Student: A proline in a loop of the target sits between a histidine and a tyrosine of the binder, an antibody Fv. The target is a DNA binding protein from unclassified Microviridae.

Its sequence is: MRTNIFSVYDSKALCYGVPFFMATVGAAVRAFQDVANDVNSVINRHPMDFVLYKIGEFDDEKGIVESLQPFISLGHGGDFVKPVSGVLKMTEGVK

The starting design is: VH: QVQLVQSGAEVRKPGASVKVSCKASGDIFGNYISSWVRQAPGQGLEWMGSIHNKLLNAAYAQKFQGRVTITADESTSTAYMELSSLRSEDTAIYYCARSHVFDSYFGSWGKGTLVTVSS VL: DIQMTQSPSTLSASIGDRVTITCRASEGIVKLLAWYQQKPGKAPKLLIYKATTLQSGAPSRFSGSGSGTDFTLTISSLQPDDFATYYCQQLTSYPFTFGGGTKLEIK

Structure prediction before any mutation:
């Protein structure tokens, strides 16, 4: 079986967060969306600064981590933040 | 906006190689992924591969593995696709396209390069 | 590989018609789907990304819908400039596969 490996990139700090594993891309996107809509998270405060990437796979029969290159962008925090009080809250991202 | 300028049409015999270039202007080349997509006459679009313009790692469709090489040169803002062991079935228009490293959709496209493989 | 099935392959319609083109993925792709318009002799042009977001400069009569496996491109009132071939593309995993295309023709 292979599991997917993801990381959240901080485009202002220029670093990748601790990798995490999910069975599906959909599960990772849902988790990222939940954090992006958590008002206490840094992602909610600066949604355009953070990118969810698929970065690899893990083969649980062979114990092998395989890097996926180039990383596949699954979206910005801004793609998932819901509007607040009739005003869309936007943070400028890196271009 | 950004322009993706591709090299001119090529004619090759079976068994030869061809190298197509795609020069970008107007923004930071290293912030983008270059992708190559081909279209045979009367047919649809087919993704061949993508390269990170700065990190120079590439992914390829398995159909082309071993025959295609995608490279990029940040100093000239140019991506390249080389296809070897050409066959008549490789006659197609070859497009370069690109996406920002933070996105995945192909926002800009070159005009295409016709490669004709004939005996 | 994720297979992208477009239907119909050819669609005849009149100016002013509401036109619907569908795309189905062989597995869930969330909303990581793009729609492209291609006119004869021209490069493809991005029309819609992330399934529902209209590209800047694209006419507002175009809209996209769907998530997961089933996606739709809609033209609310067909114009002469809209006669083209339309492609969907999934962007969740390599290879980034395209649908087979839908050629939109004047009736």
């Amino acid at each position: 079986m292979r599991t997917n490996i993801f990381s959240v990139y901080d485009s202002k700090a220029l670093c990748y967060g601790v990798p995490f594993f999910m069975a599906t891309v959909g599960a990772a996107v849902r988790a990222f969306q939940d954090v992006a809509n958590d008002v206490n998270s840094v992602i909610n405060r600066h949604p355009m600064d953070f990118v969810l990437y698929k970065i690899g796979e893990f083969d649980d029969e062979k114990g092998i981590v395989e890097s996926l290159q180039p990383f596949i962008s699954l979206g910005h925090g801004g793609d998932f933040v819901k509007p607040v009080s009739g005003v869309l809250k936007m943070t400028e991202g890196v271009k | 906006q950004v322009q993706l300028v591709q090299s001119g049409a090529e004619v090759r015999k079976p068994g030869a190689s061809v190298k197509v270039s795609c020069k970008a202007s107007g923004d930071i080349f290293g912030n983008y992924i270059s992708s190559w997509v081909r279209q045979a006459p009367g047919q649809g679009l087919e993704w061949m591969g993508s390269i990170h313009n700065k990190l120079l790692n590439a992914a390829y469709a398995q159909k082309f593995q071993g025959r295609v090489t995608i490279t990029a040169d940040e100093s000239t803002s140019t991506a390249y696709m080389e296809l070897s062991s050409l066959r008549s079935e490789d006659t197609a228009i070859y497009y370069c396209a690109r996406s920002h490293v933070f996105d995945s959709y192909f926002g800009s496209w070159g005009k295409g390069t016709l490669v004709t493989v004939s005996s | 590989d994720i297979q992208m099935t477009q239907s119909p392959s050819t669609l005849s319609a009149s100016i002013g018609d509401r036109v619907t083109i569908t795309c189905r993925a062989s597995e869930g792709i969330v909303k990581l789907l793009a729609w492209y318009q291609q006119k004869p002799g021209k490069a493809p042009k991005l029309l819609i990304y992330k399934a529902t977001t209209l590209q800047s400069g694209a006419p507002s009569r175009f809209s996209g819908s769907g998530s997961g496996t089933d996606f739709t491109l809609t033209i609310s009132s067909l114009q002469p400039d809209d006669f083209a071939t339309y492609y969907c593309q999934q962007l969740t995993s390599y290879p980034f596969t395209f649908g087979g295309g839908t050629k939109l023709e004047i009736k």

How do they fit together?

Tutor: That proline is P70. Target residues have no prefix, H: and L: mark the binder's heavy and light chains, and numbering is sequential along each chain. All structures and binding effects here come from computation rather than measurement.

H:H52 rests on P70, while L:Y94 lies against L68, P70 and I72 and hydrogen bonds to the P70 backbone. Nearby, H:N57 hydrogen bonds to Q69 and L:F96 meets I72. In CDR-H3, H:F102 nestles among Y9, S11, V51 and H76. L:V30 covers V25 and V29, L:L32 meets L74, and L:K50 forms a salt bridge with D79.

Student: The first trial pairs H:S104A with L:Y94H. How does it fare?

Tutor: It ranks far worse than the start. Histidine at L:94 keeps the packing on I72 but loses that on L68 and P70, along with the backbone hydrogen bond. The bond from H:N57 to Q69 also goes. H:104 only grazes S73 either way, so the smaller ring is the likelier cause.

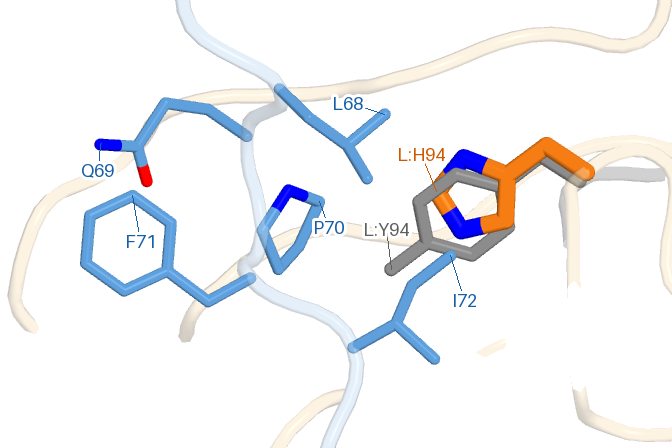
L:Y94H beside L68, P70 and I72, with the old side chain gray, the new one orange and target residues blue. Throughout, dashed lines are the polar contacts of just the one model drawn; some don't hold up in repeat predictions, and the text doesn't count them.

Student: What about H:A59L, H:D103N and L:L32R?

Tutor: That design is predicted to bind worse. Arginine at L:32 still lies on L74 and adds a hydrogen bond to the S73 backbone. H:S104 bonds there too, and H:I33 settles on P70, while the mutated heavy positions remain marginal. These added contacts don't explain the decline.

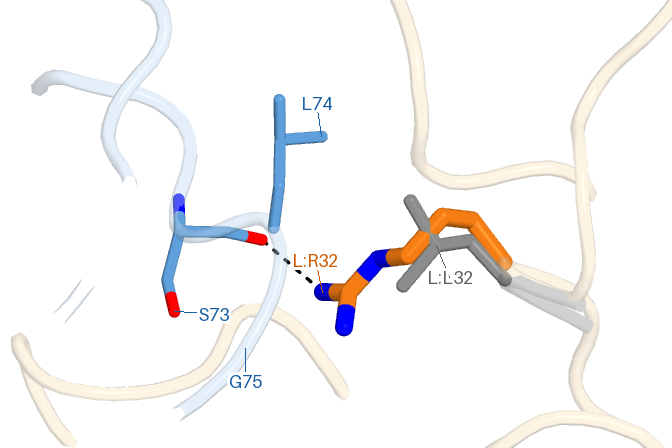
L:L32R with target residues S73, L74 and G75.

Student: And H:H52V with L:V30Y?

Tutor: It ranks far worse, and the model cannot place the binder reliably. Tyrosine may be too bulky where valine fits against the helix bearing V25 and V29, but replacing the histidine on P70 could also matter.

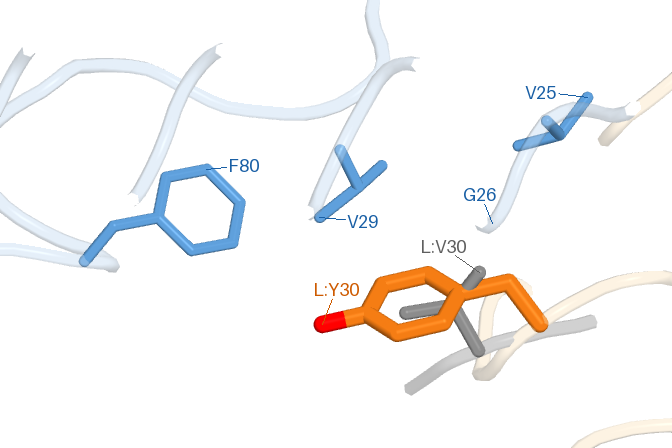
L:V30Y with target residues V25, G26, V29 and F80.

Student: What happens with H:N57L and L:Y94L?

Tutor: The pair ranks worse. Leucine at H:57 still leans on Q69, but its side chain cannot hydrogen bond. Leucine at L:94 holds I72 while giving up tyrosine's contacts with L68 and P70. New packing of H:I33 on P70 apparently doesn't compensate.

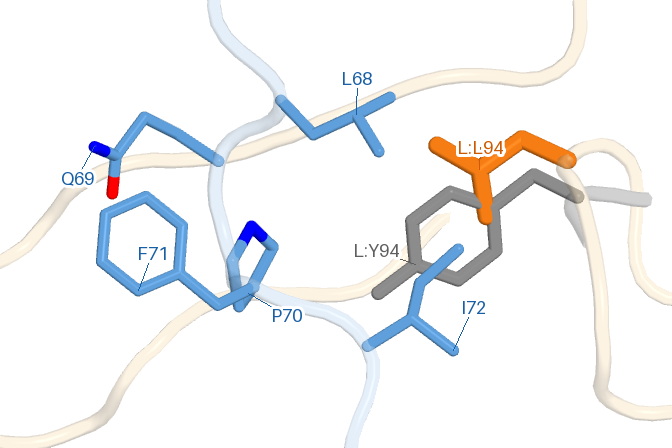
L:Y94L beside the target segment from L68 to I72.

Student: Suppose the mutations are H:S104Y, L:L91K and L:T92R.

Tutor: Then the design is predicted to bind far worse, with no dependable arrangement of the complex. Originally H:S104 brushes S73, L:L91 brushes I72, and L:T92 lies near K54 and I72. Extra bulk, or positive charge near K54, may be unwelcome.

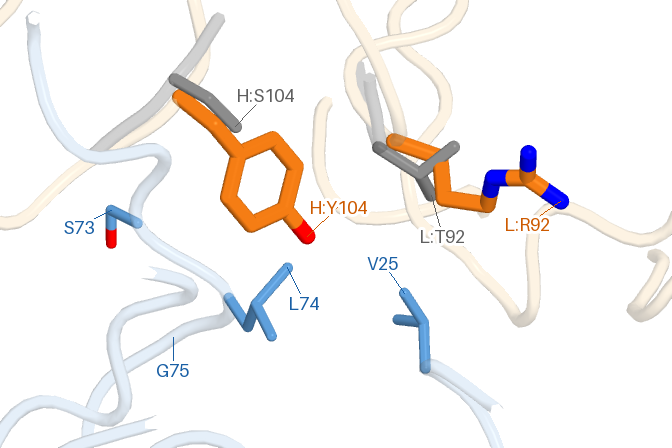
L:T92R and H:S104Y with target residues V25, S73, L74 and G75.

Student: How do H:N57R and L:Y94F do?

Tutor: They rank worse. Phenylalanine preserves the packing on L68, P70 and I72 but lacks the hydroxyl that bonds to the P70 backbone. Arginine likewise stays against Q69 without asparagine's hydrogen bond. Although H:I33 gains packing on P70 and H:S104 a bond to the S73 backbone, the lost bonds seem to matter more.

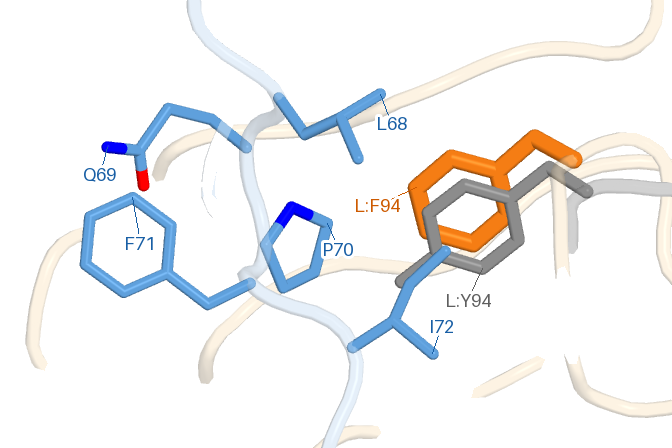
L:Y94F with target residues L68, P70 and I72.

Student: What comes of H:A58T, H:D103S and L:Y94K?

Tutor: This trial ranks far worse, and its modelled placement is too uncertain to read. H:A58 and H:D103 make only glancing contacts beforehand, so I suspect the exchange of a well-seated ring for a flexible, charged lysine.

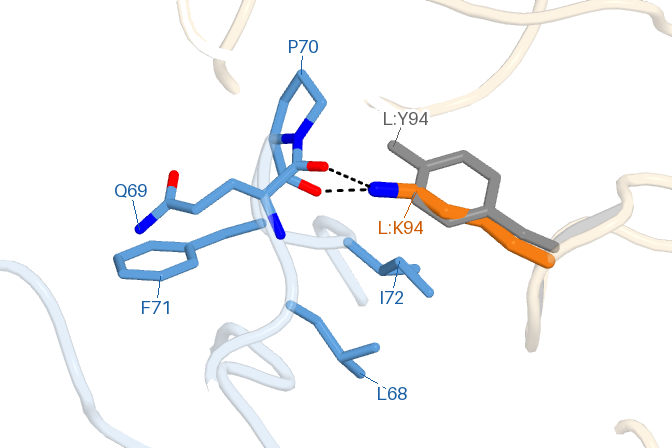
L:Y94K and the target stretch from L68 to I72.

Student: And glutamine at two sites, L:L32Q and L:Y94Q?

Tutor: That is predicted to bind far worse. L:Q32 keeps L74 and bonds to the S73 backbone, but L:Q94 merely skims L68, P70 and I72. Elsewhere, H:I33 gains packing on P70 and L:T92 on V25, while L:K50 loses its packing on D79. The nonpolar patch around P70 appears to prefer tyrosine, though none of these trials changes L:94 alone.

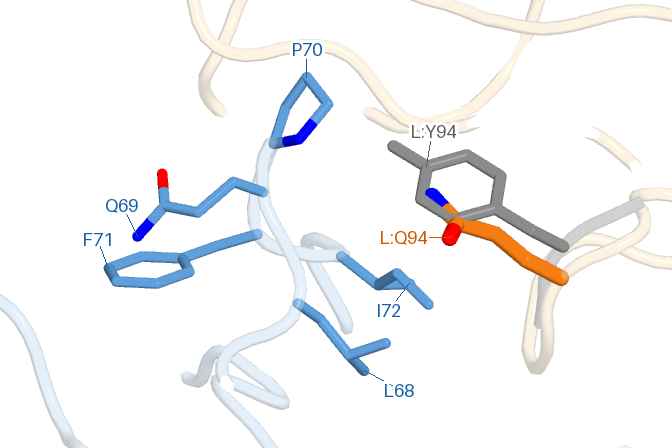
L:Y94Q next to target residues L68, P70 and I72.

Student: What do H:H52F and H:V101M give?

Tutor: A design that ranks worse. Phenylalanine sits on P70 as histidine does, methionine retains valine's backbone hydrogen bond to Y53, and H:A59 gains a bond between its backbone and that of Q69. The contacts offer no clear reason for the drop.

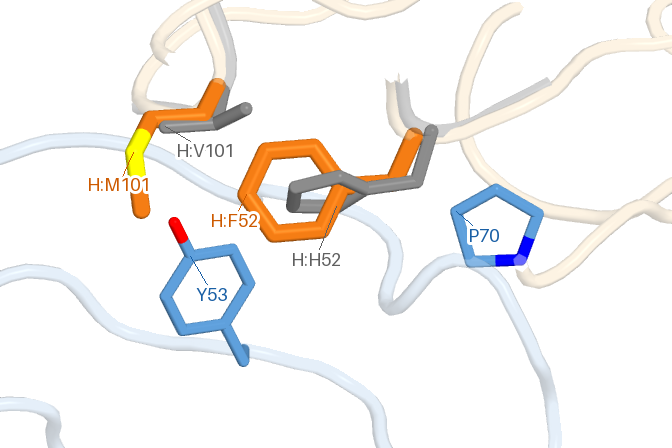
H:V101M and H:H52F with target residues Y53 and P70.

Student: How about H:V101P with L:T92I?

Tutor: It ranks about the same, so the start remains the current lead. Proline keeps the backbone bond to Y53. Isoleucine packs against V25, whereas threonine only brushes K54 and I72, but L:V30 loses its own hold on V25. H:S104 gains a bond to the S73 backbone, while H:D103 comes near the similarly charged D79. Gains and losses may cancel.

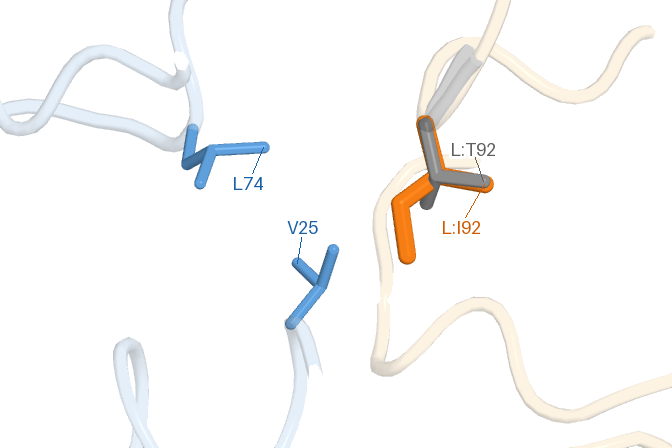
L:T92I with target residues V25 and L74.

Student: What is the result of H:D103E and L:S93D?

Tutor: The design ranks better and becomes the current lead, carrying both mutations forward. Serine at L:93 hardly reaches K54, but aspartate forms a salt bridge with it. At H:103, aspartate only grazes S73, while the longer glutamate hydrogen bonds to H76. H:S104 also bonds to the S73 backbone. These gains seem to outweigh having L:D93 near E57 and H:E103 near D79, where like charges repel.

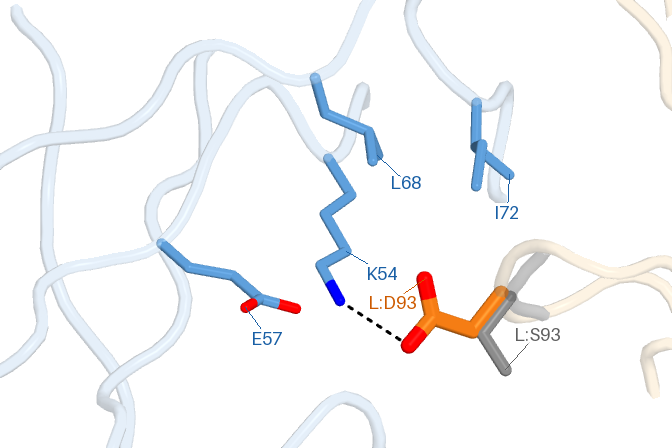
L:S93D with target residues K54, E57, L68 and I72.

Student: From there, what do L:K50H and L:D93R do?

Tutor: The result is predicted to bind worse than the current lead. Histidine still touches D79 but loses lysine's salt bridge. Arginine gives up the bridge to K54 and only brushes I72. Each mutation removes a complementary charge, so either could be responsible.

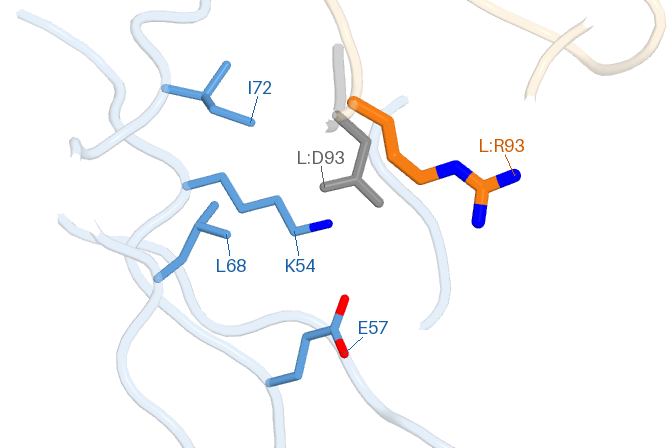
L:D93R with target residues K54, E57 and I72.

Student: And H:A59Q together with L:D93I?

Tutor: They rank far worse. Glutamine turns alanine's faint contact into a hydrogen bond with the Q69 backbone, but isoleucine cannot form a salt bridge with K54. H:N57 also loses its bond to Q69, and L:Y94 its packing on P70. The cost plausibly combines a lost charge pair with a disturbed fit along that loop.

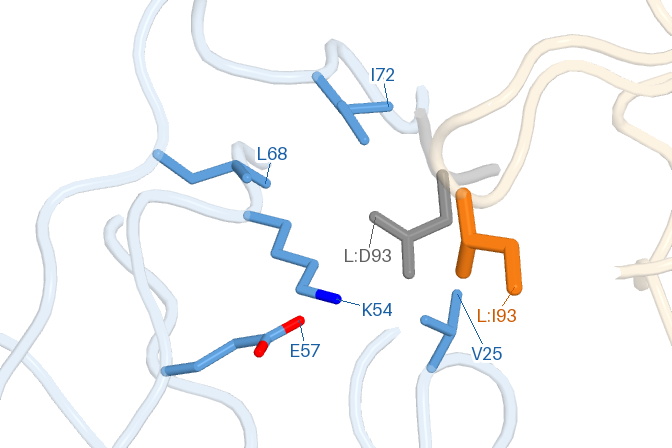
L:D93I with target residues V25, K54, E57 and I72.

Student: Where do H:H52D and H:G107D land?

Tutor: They rank better, and both pass into the current lead. Aspartate at H:52 rests on P70 just as histidine does, and H:107 has no persistent target contact before or after. The contacts at this stage leave the gain unexplained.

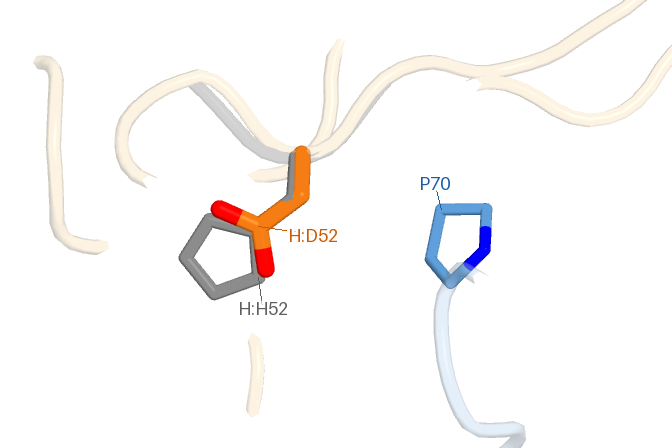
H:H52D beside target residue P70.

Student: What follows from L:L91P and L:T92S?

Tutor: That variant is predicted to bind worse. Both positions touch the target only lightly, before and after, around I72. L:V30 loses its packing on V25, which may hurt even though H:E103 is no longer close to D79. Proline might also reshape CDR-L3.

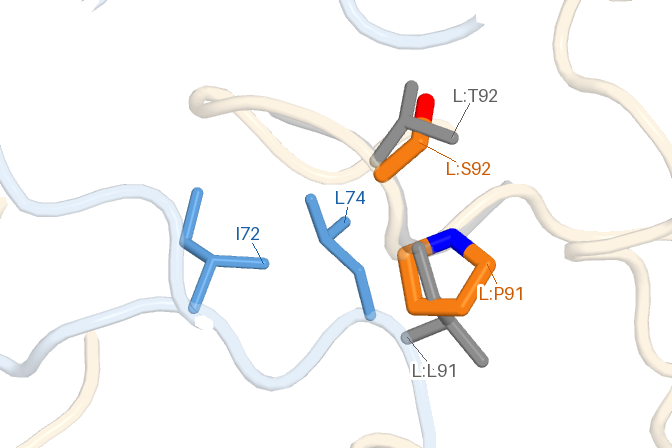
L:T92S and L:L91P with target residues I72 and L74.

Student: How does a trial of H:N57F, H:Y105E and L:T92V turn out?

Tutor: It ranks better, and the current lead takes all three. Glutamate at H:105 forms a salt bridge with K89, where tyrosine has no lasting contact. Valine, shaped like threonine but nonpolar, packs against V25. Phenylalanine lies on Q69 without asparagine's hydrogen bond, so that bond appears dispensable here. The new charge pair and hydrophobic contact are plausible contributors, but their shares can't be separated.

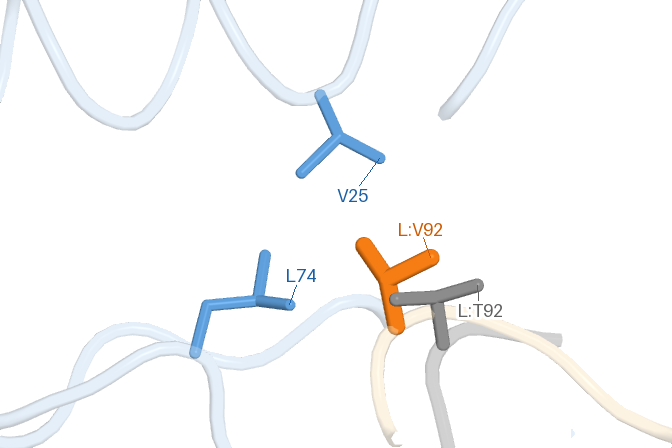
L:T92V with target residues V25 and L74.

Student: What about H:D27T and H:D52S?

Tutor: Together they are predicted to bind far worse. H:27 loses a faint contact with K95, and serine at H:52 still meets P70. Such small changes hardly explain the fall, although removing negative charge might weaken attraction to the target's lysines.

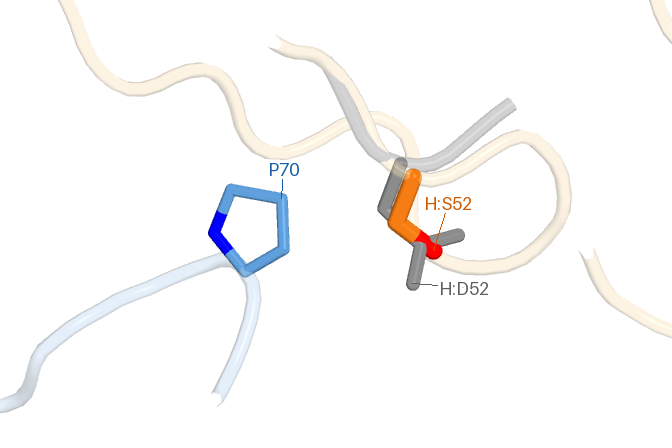
H:D52S beside target residue P70.

Student: And H:A58Y, L:Y49R and L:V92Q?

Tutor: That combination ranks far worse and yields no trustworthy binding position. In the current lead, the framework residue L:Y49 lies along K89 and bonds to the V87 backbone, so arginine there might repel K89. Glutamine would put a polar group by V25, and tyrosine at H:58 could crowd Q69 and P70, which alanine only skims.

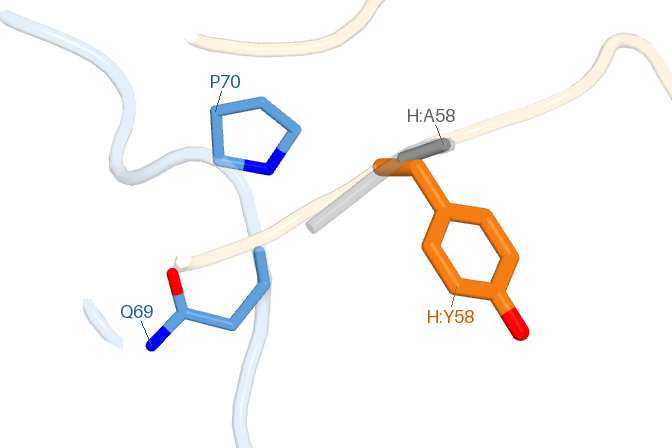
H:A58Y near target residues Q69 and P70, with the variant laid onto the earlier design's pose.

Student: Which design is best overall?

Tutor: The one carrying H:H52D, H:N57F, H:D103E, H:Y105E, H:G107D, L:T92V and L:S93D. It ranks far better than the start, and its interface is predicted with confidence.

Its sequence is: VH: QVQLVQSGAEVRKPGASVKVSCKASGDIFGNYISSWVRQAPGQGLEWMGSIDNKLLFAAYAQKFQGRVTITADESTSTAYMELSSLRSEDTAIYYCARSHVFESEFDSWGKGTLVTVSS VL: DIQMTQSPSTLSASIGDRVTITCRASEGIVKLLAWYQQKPGKAPKLLIYKATTLQSGAPSRFSGSGSGTDFTLTISSLQPDDFATYYCQQLVDYPFTFGGGTKLEIK

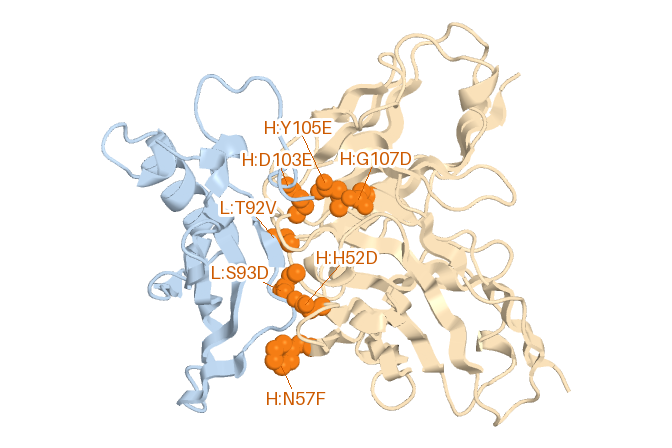
The whole final complex, with the target pale blue, the binder pale orange and side chains that differ from the start as orange spheres.

Student: So what does this target want from a binder?

Tutor: The predictions favor aromatic and nonpolar packing supported by matched charges. Tyrosine suits L:94, with its ring on L68, P70 and I72 and its hydroxyl at the P70 backbone. L:F96 adds packing on I72, H:F57 on Q69 and H:D52 on P70. H:F102, never varied, finishes against Y9, S11, V51 and M90, and backbone bonds join it to S73 and H:V101 to Y53. Modest hydrophobic side chains fit at L:30 and L:92 by V25, and at L:32 on L74.

Acidic residues are favored opposite the target's lysines. L:D93 pairs with K54, and in the final model H:D107 joins H:E105 in pairing with K89. H:E103 also lies against K89 while bonding to H76 and the M90 backbone, and L:Y49 holds V87 and K89. The target's D79 calls for the opposite charge, supplied by L:K50.

Because every trial combines mutations, these preferences are inferences. With that caution, the predictions argue against replacing L:Y94, reversing or removing paired charges, putting a bulky ring at L:30, or placing long polar side chains at L:92.